# Tracing substitutions in a minibinder against a cyanobacterial regulator

The target is a putative transcriptional regulator from Cyanophyceae, or possibly one domain of it.

Target sequence: MEKFSEEIQRFIIHNVKTIDCLKILLFFKENSNEKWTIYNIGKKLYLHHTTVKEILKFLNKRGFLKIERQDKEHFYSYNPKNDDVDNMIEQLAQLDRYYPVSLINFIYSLSKNPIQSFADAFKLKSEEEE

Starting minibinder, 92 residues: NNVSVDNLSLEKKARLIILFSPYVEEDDSDEGEEAAEAIDDIKFIIIKYAQKGKLDSEEFRREFNEKFNEVADYMREKYGDELVEKFIKEVQ

Predicted starting complex, target first:
């Protein structure tokens, strides 16, 4: 975990909630000049369309994507709000390339609810009254 | 209005955050999103200080409390003091 700066850890916690979100975000980064439908992404990444739809809604709200309507179909493409966001996503892509197990484990630890784990650890060590 | 949260242990404050979470998730407003981000910050703070072995430090306590208070203030503003007081009693 010390291979991750605090800045990238905060970015992951706020913007990359699950492994599926990581896969979709990096898919857009690696295909930054192309546009995709929910169907295309689901087929390419082996993800259910409902999962893809929810993640695209989230990533768009975070300012990472652009939506274009063409022939009554919605197309999504990579469009980070500014260069600082793009640089953070590039660092994330490098973590996935060089330290994929560490990255996956970090994201997995978030899904175990660190707040619950923290509370439970001290509950067992607190005084046994009441 | 003072809700009596200042004397709660960090463990009990963490349990309050867990009780608050469904109410925060239900609110899609800008205020609800800010509260959700504060909860995510609490997760980060716990992970950061656990990695350093400093969960007993004053720095951890201060950072945790800052974000906790943001969420508690949101809960009072959005859902009222009575609900927050009920949850405080529940974690004691």
């Amino acid at each position: 975990m010390e291979k991750f700066s605090e800045e990238i850890q905060r970015f992951i916690i706020h913007n990359v909630k699950t492994i599926d979100c990581l896969k979709i975000l990096l898919f857009f980064k690696e295909n930054s000049n192309e546009k995709w439908t929910i169907y295309n992404i689901g087929k390419k990444l082996y993800l259910h369309h409902t999962t893809v739809k929810e993640i695209l809604k989230f990533l768009n709200k975070r300012g990472f994507l652009k939506i274009e309507r063409q022939d009554k179909e919605h197309f999504y493409s990579y469009n980070p709000k500014n260069d600082d966001v793009d640089n953070m996503i590039e660092q994330l892509a490098q973590l996935d390339r060089y330290y994929p197990v560490s990255l996956i484990n970090f994201i997995y630890s978030l899904s175990k609810n660190p707040i619950q784990s923290f509370a439970d650890a001290f509950k067992l060590k607190s005084e046994e009254e009441e | 209005n003072n809700v009596s949260v200042d004397n709660l242990s960090l463990e009990k404050k963490a349990r309050l955050i867990i009780l608050f979470s469904p109410y925060v998730e239900e609110d899609d407003s800008d205020e609800g999103e800010e509260a959700a981000e504060a909860i995510d910050d609490i997760k980060f703070i716990i992970i950061k200080y656990a990695q350093k072995g400093k969960l007993d430090s004053e720095e951890f306590r201060r950072e945790f409390n800052e974000k906790f208070n943001e969420v508690a203030d949101y809960m009072r503003e959005k859902y009222g003091d009575e609900l927050v007081e009920k949850f405080i009693k529940e974690v004691q």

The binder sits on the target mainly through two helices. Helix 1 lays Leu10, Ala14, Ile17 and Ile18 against a largely nonpolar patch around target Ile115 and Phe118. Helix 2 shares that patch and also presents Glu33, Glu37, Asp40 and Asp41 to target Lys61, Arg62, Lys17 and Arg10, respectively. All structures and effects on binding here are computed, not measured. The starting design is the current lead until a variant surpasses it.

## Round 1: L10W + D28T + F44W

This combination is predicted to diminish binding. In the lead, binder Leu10 rests on target Phe118, loop residue Asp28 grazes target Lys61, and Phe44 covers target Glu6, Gln9, Arg10 and Ile13. The variant cannot be placed reliably, so crowding by the two tryptophans is only a possibility.

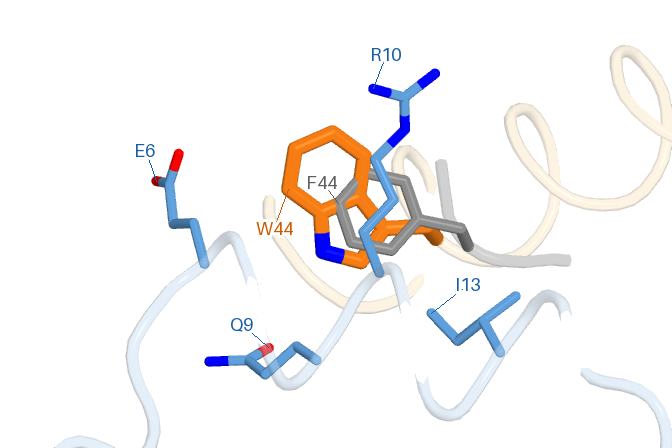
F44W beside target Glu6, Gln9, Arg10 and Ile13, with the old side chain gray, the new one orange and target residues blue. Dashes in these pictures mark polar contacts in a single prediction; the text follows the consensus of the predictions, so the two can differ.

## Round 2: V3I + I18T + R62K

These substitutions are predicted to be tolerated, without a gain that would replace the lead. Binder position 18 trades nonpolar contact with target Ile115 and Gln116 for a hydrogen bond to Gln116, perhaps an even exchange. Binder positions 3 and 62 stay off the interface.

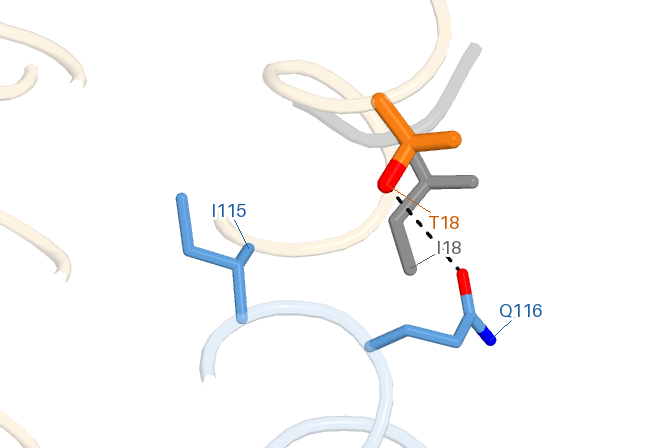
I18T with target Ile115 and Gln116.

## Round 3: E37D + R76I

The pair is predicted to boost binding greatly and becomes the current lead. On helix 2, the shorter Asp37 keeps the salt bridge to target Arg62 and the contact with target His14, and adds a hydrogen bond to that histidine. This is a plausible source of the gain, although R76I, away from the target on helix 3, may contribute.

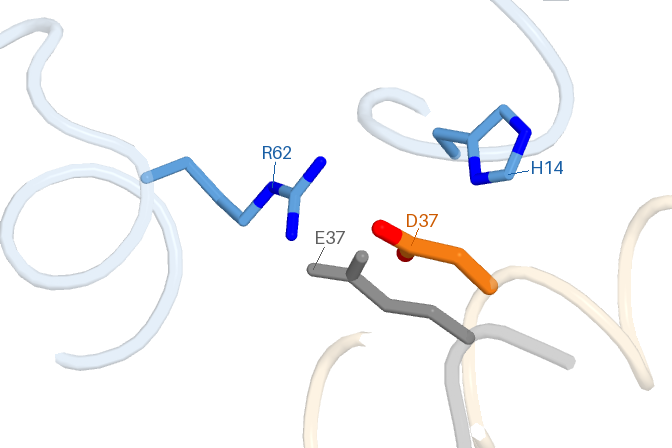
E37D with target His14 and Arg62.

## Round 4: E11D + D40E

The variant is predicted to bind far worse. Binder Glu11 reaches target Ala119 and Lys123 and hydrogen-bonds to Ser126, whereas Asp11 meets only Phe122. Lengthening binder Asp40 costs its salt bridge to target Lys17 and its contact with His14. Both charges are conserved, which suggests that reach matters.

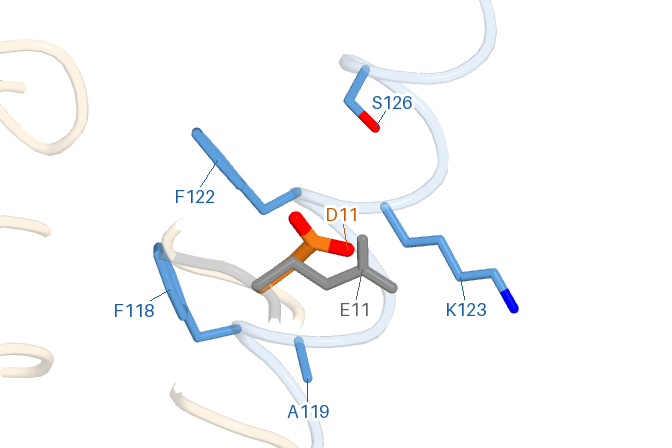
E11D with target Phe118, Ala119, Phe122, Lys123 and Ser126.

## Round 5: A14L + I18V

Together these are computed to be unfavorable. Binder Leu14 adds target Ile115 and Phe122 to the alanine's partners, Phe118 and Ala119, while Val18 keeps Gln116 but lets go of Ile115. Binder Glu11 also loses target Ala119 and Lys123, so the larger residue at 14 may be displacing its neighbor.

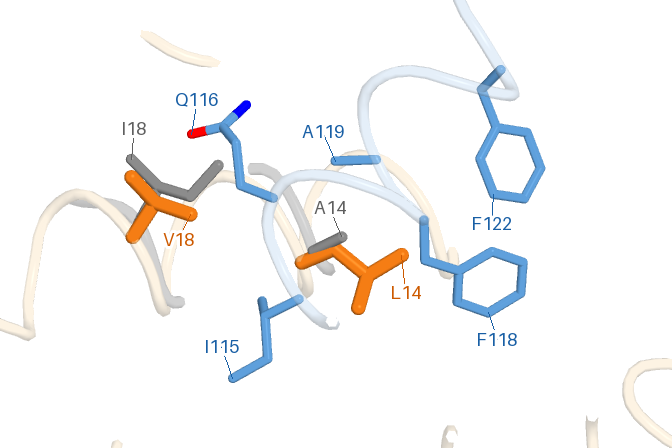
A14L and I18V with target Ile115, Gln116, Phe118, Ala119 and Phe122.

## Round 6: R15L + R61N

These changes are predicted to destabilize the complex severely. Binder Arg15 forms a salt bridge with target Asp120 and a hydrogen bond to the Ala119 backbone; leucine can only lean on Ala119. Binder Glu11 again loses Ala119 and Lys123. Binder position 61 has no lasting target contact, but its share of the effect is unknown.

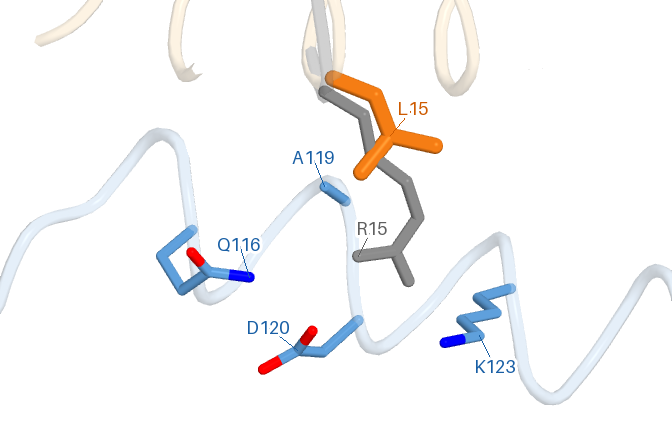
R15L with target Gln116, Ala119, Asp120 and Lys123.

## Round 7: I18E + E33V

A decline in binding is predicted. Binder Glu18 gains a hydrogen bond to target Asn113 and loses Gln116, while placing a charge beside nonpolar Ile115. Binder Val33 cannot keep the salt bridge to target Lys61. Either change could be responsible.

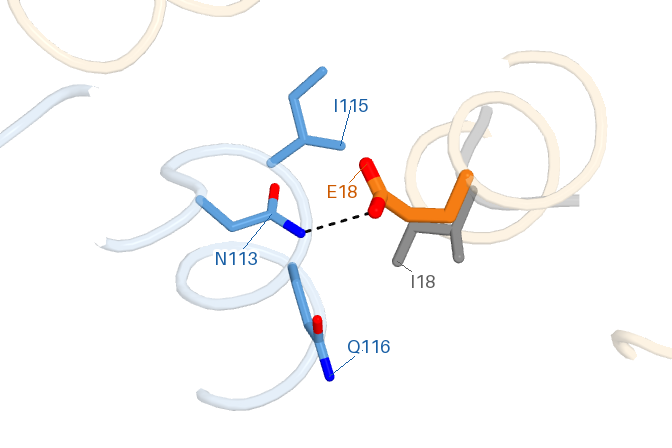
I18E with target Asn113, Ile115 and Gln116.

## Round 8: N2S + D56S + A72F

This set is predicted to be damaging. Serine removes the salt bridge between binder loop residue Asp56 and target Lys125, and binder Glu11 slips off target Lys123. Positions 2 and 72 do not engage the target, so any effect from them would be indirect.

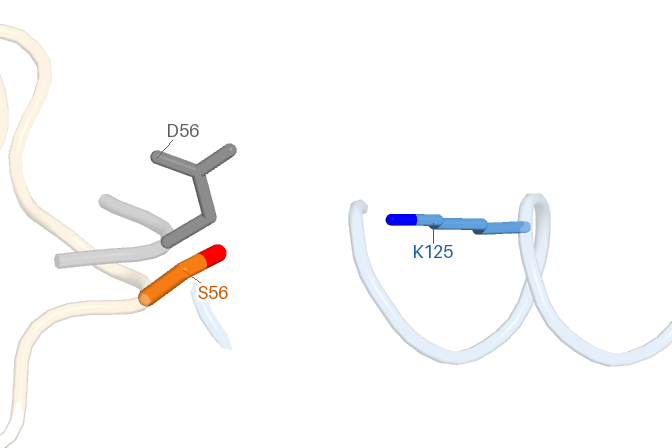
D56S with target Lys125.

## Round 9: A14I + F44Y

The result is computed to be strongly unfavorable. Binder Ile14 adds contact with target Ile115, and Tyr44 adds target Arg10. However, binder Lys67 now lies near that like-charged arginine, and Glu11 loses target Ala119 and Lys123. As in round 5, extra bulk at 14 may disturb how helix 1 sits.

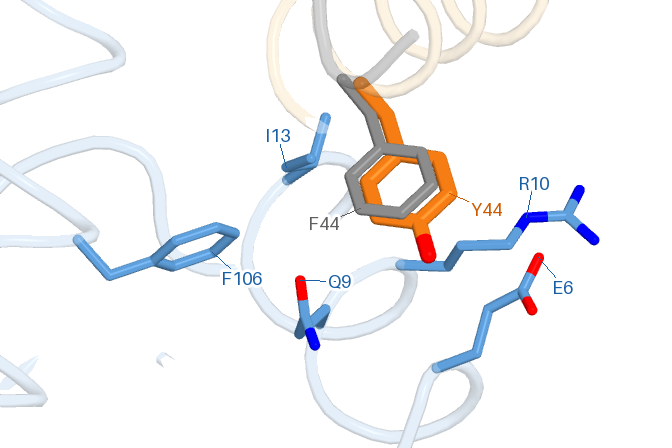
F44Y with target Glu6, Gln9, Arg10, Ile13 and Phe106.

## Round 10: L10F + A14L + R15H

This trio on helix 1 is predicted to diminish binding sharply. Binder Phe10 extends to target Phe122, Leu14 finds no new partner, and His15 gives up both polar links of the arginine. Binder Glu11 loses target Ala119 and Lys123 once more, and Glu33 switches from target Lys61 to Arg62, suggesting that the disturbance spreads to helix 2.

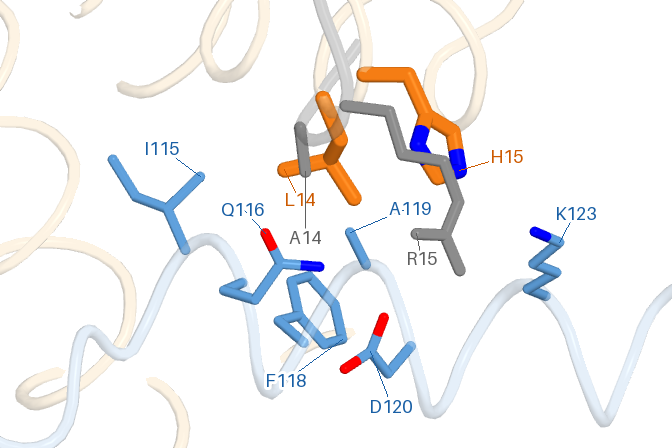
A14L and R15H with target Ile115, Gln116, Phe118, Ala119, Asp120 and Lys123.

## Round 11: E11L + Q51R + F60Y

The design is predicted to bind worse. Binder Leu11 gains target Phe122 but cannot hydrogen-bond to Ser126, and Arg51 only brushes target Ser109. Binder Tyr60 stays against target Phe118, while Leu55 leaves it. The added hydroxyl may suit this nonpolar cluster poorly, though it is not tested alone.

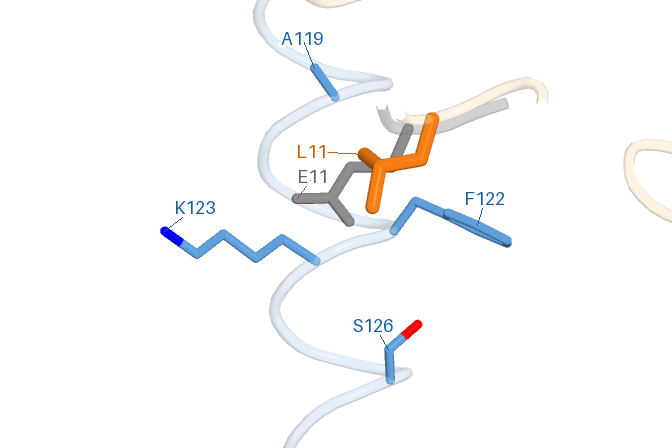
E11L with target Ala119, Phe122, Lys123 and Ser126.

## Round 12: R15N + D56E

Binding is predicted to be essentially unchanged, and the lead stays. Binder Asn15 loses the links to target Asp120 and the Ala119 backbone, and Glu56 loses the bridge to target Lys125. These interactions therefore look dispensable, and their loss alone is unlikely to explain rounds 6, 8 and 10. Unlike in those rounds, binder Glu11 keeps its contacts.

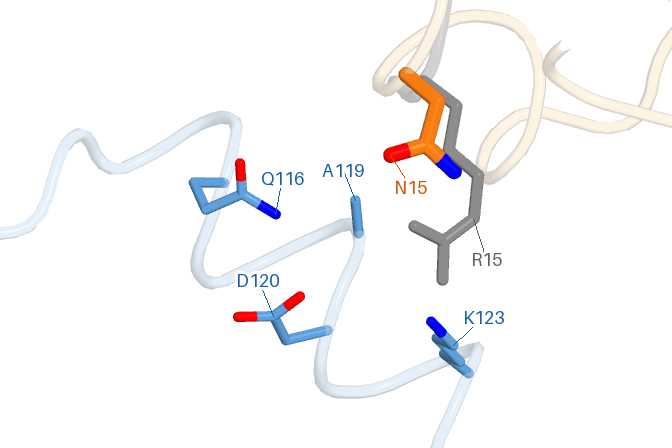
R15N with target Gln116, Ala119, Asp120 and Lys123.

## Round 13: S4D + I18V + L55M

The combination is predicted to be advantageous and becomes the current lead. Binder Val18 keeps target Gln116 but not Ile115, Met55 takes over the leucine's contact with target Phe118, and Asp4 stays clear of the target. These contacts do not explain the gain. Since I18V also appears in round 5, suspicion there shifts toward A14L.

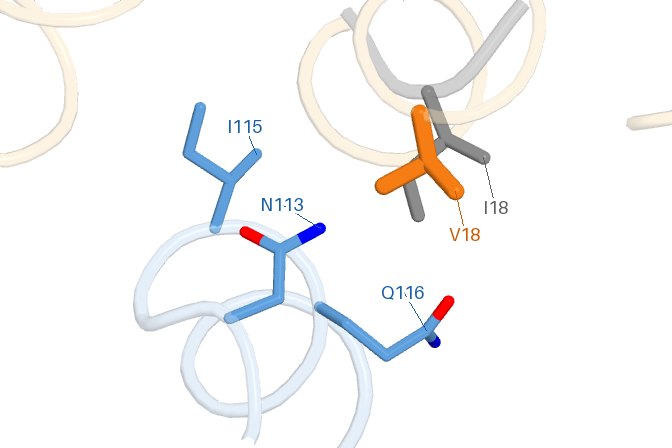
I18V with target Asn113, Ile115 and Gln116.

## Round 14: I17V + P22G + E33D

A large loss of binding is predicted. Binder Val17 still meets target Ile115, Asp33 still pairs with target Lys61, though with less side-chain packing, and position 22 remains off the interface. Binder Lys43 loses target Ile13. Such modest contact changes leave the size of the drop unexplained; glycine may loosen helix 1.

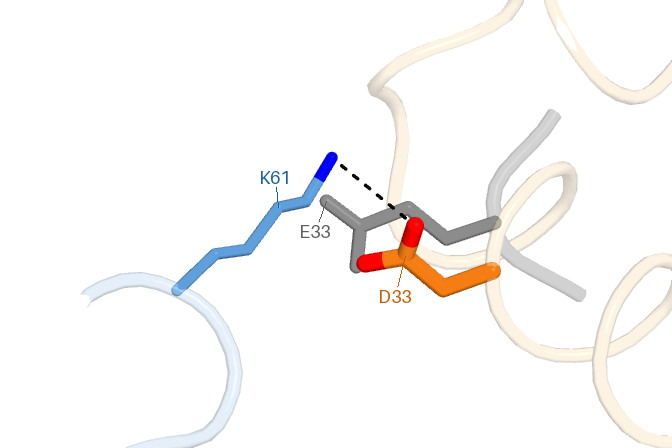
E33D with target Lys61.

## Round 15: L10T + D28P + I42A

These substitutions are predicted to be highly damaging. Binder Thr10 offers target Phe118 less nonpolar surface, Ala42 hardly reaches target Ile115, and Pro28 drops the salt bridge that Asp28 makes with target Lys61 in this lead. Binder Phe64 also leaves Phe118. Thinner coverage of the hydrophobic patch is a likely contributor.

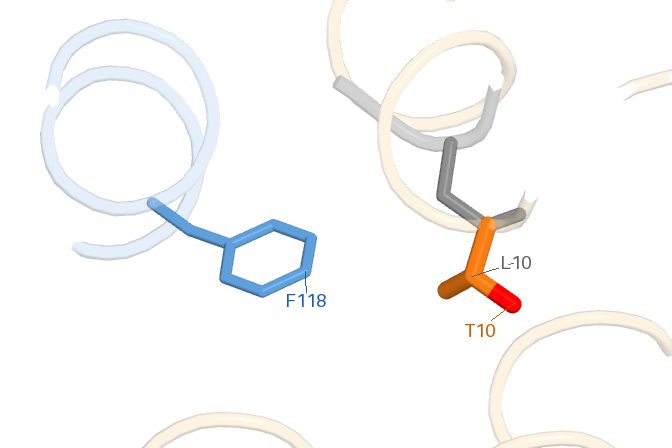
L10T with target Phe118.

## Round 16: R15K + D41S + M55F

The complex is predicted to be greatly destabilized, and the variant has no dependable modelled position. In the lead, binder Arg15 engages target Ala119 and Asp120, Met55 touches Phe118, and Asp41 links to both Arg10 and His14. Because position 15 accepts asparagine, the missing carboxylate at 41 and the bulkier ring at 55 are the likelier causes.

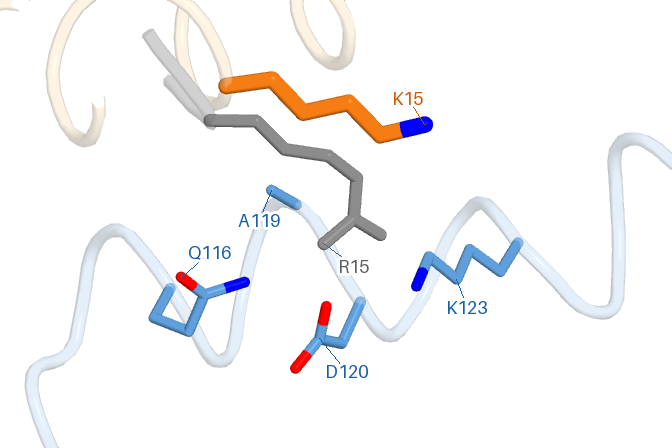
R15K with target Gln116, Ala119, Asp120 and Lys123.

## Round 17: D28E + K48L + M55L

This set is predicted to stabilize the complex and becomes the current lead. The longer binder Glu28 pairs with target Lys57 instead of Lys61, which may spread the acidic groups over more partners. Leu48 keeps the lysine's contact with target Glu6, and the restored Leu55 only skims Phe118. Binder Lys43 also no longer sits close to like-charged target Lys17. No single change can be credited.

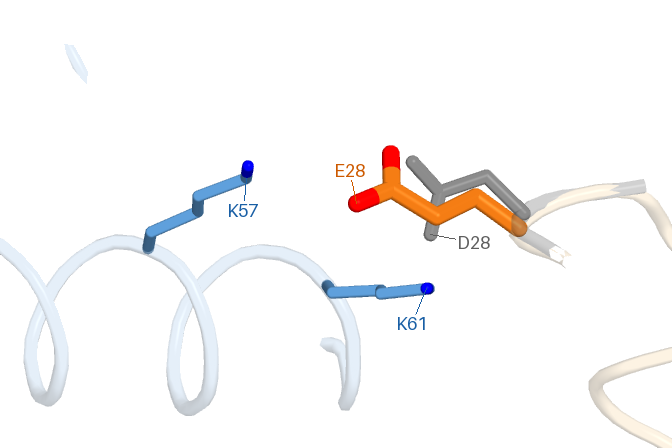
D28E with target Lys57 and Lys61.

## Round 18: I46K + L48E

The pair is predicted to bind much worse. Binder Lys46 brings a charge into the nonpolar patch, leaving target Ile115 for a position against Phe118 and Phe122. Glu48 abandons target Glu6, possibly through repulsion. The binder shifts as a whole: its Leu10 loses target Phe118, and its Glu11 and Arg15 lose links to Ala119.

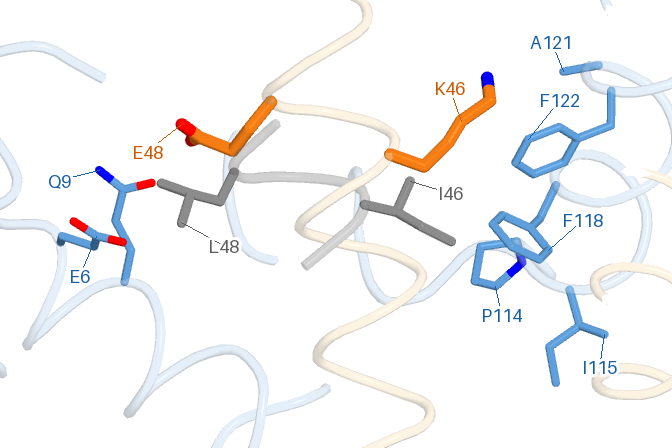
I46K and L48E with target Glu6, Gln9, Pro114, Ile115, Phe118, Ala121 and Phe122.

## The resulting design

The round 17 design is the best overall, with a confidently modelled interface and far better predicted binding than the start. It carries S4D + I18V + D28E + E37D + K48L + R76I.

Final sequence: NNVDVDNLSLEKKARLIVLFSPYVEEDESDEGEEAADAIDDIKFIIILYAQKGKLDSEEFRREFNEKFNEVADYMIEKYGDELVEKFIKEVQ

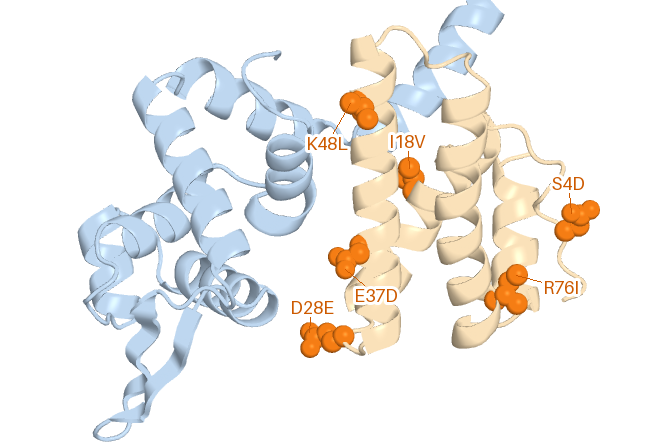
The final complex, with the target pale blue, the binder pale orange and side chains that differ from the start as orange spheres.

## What this target wants from a binder

The predictions favor nonpolar cover for target Pro114, Ile115 and Phe118, supplied by binder Leu10, Ile17, Ile42, Ile46, Ile47, Phe60 and Phe64. They favor a small alanine at 14 and phenylalanine at 44, against target Arg10 and Ile13. Position 18 accepts valine or threonine, and leucine suits 48.

Around that core, they favor acids of particular lengths: binder Glu28 for target Lys57, Glu33 for Lys61, Asp37 for Arg62, Asp40 for Lys17, and Asp41 for Arg10 and His14. Binder Glu11 resting on target Ala119 is also worth keeping, whereas the salt bridges from binder positions 15 and 56 appear optional.

The predictions argue against added bulk at 14 or 44, a charge at 46, trimming the hydrophobic residues at 10 and 42, and treating aspartate and glutamate as interchangeable. Every round changes several residues, so each of these preferences remains an inference.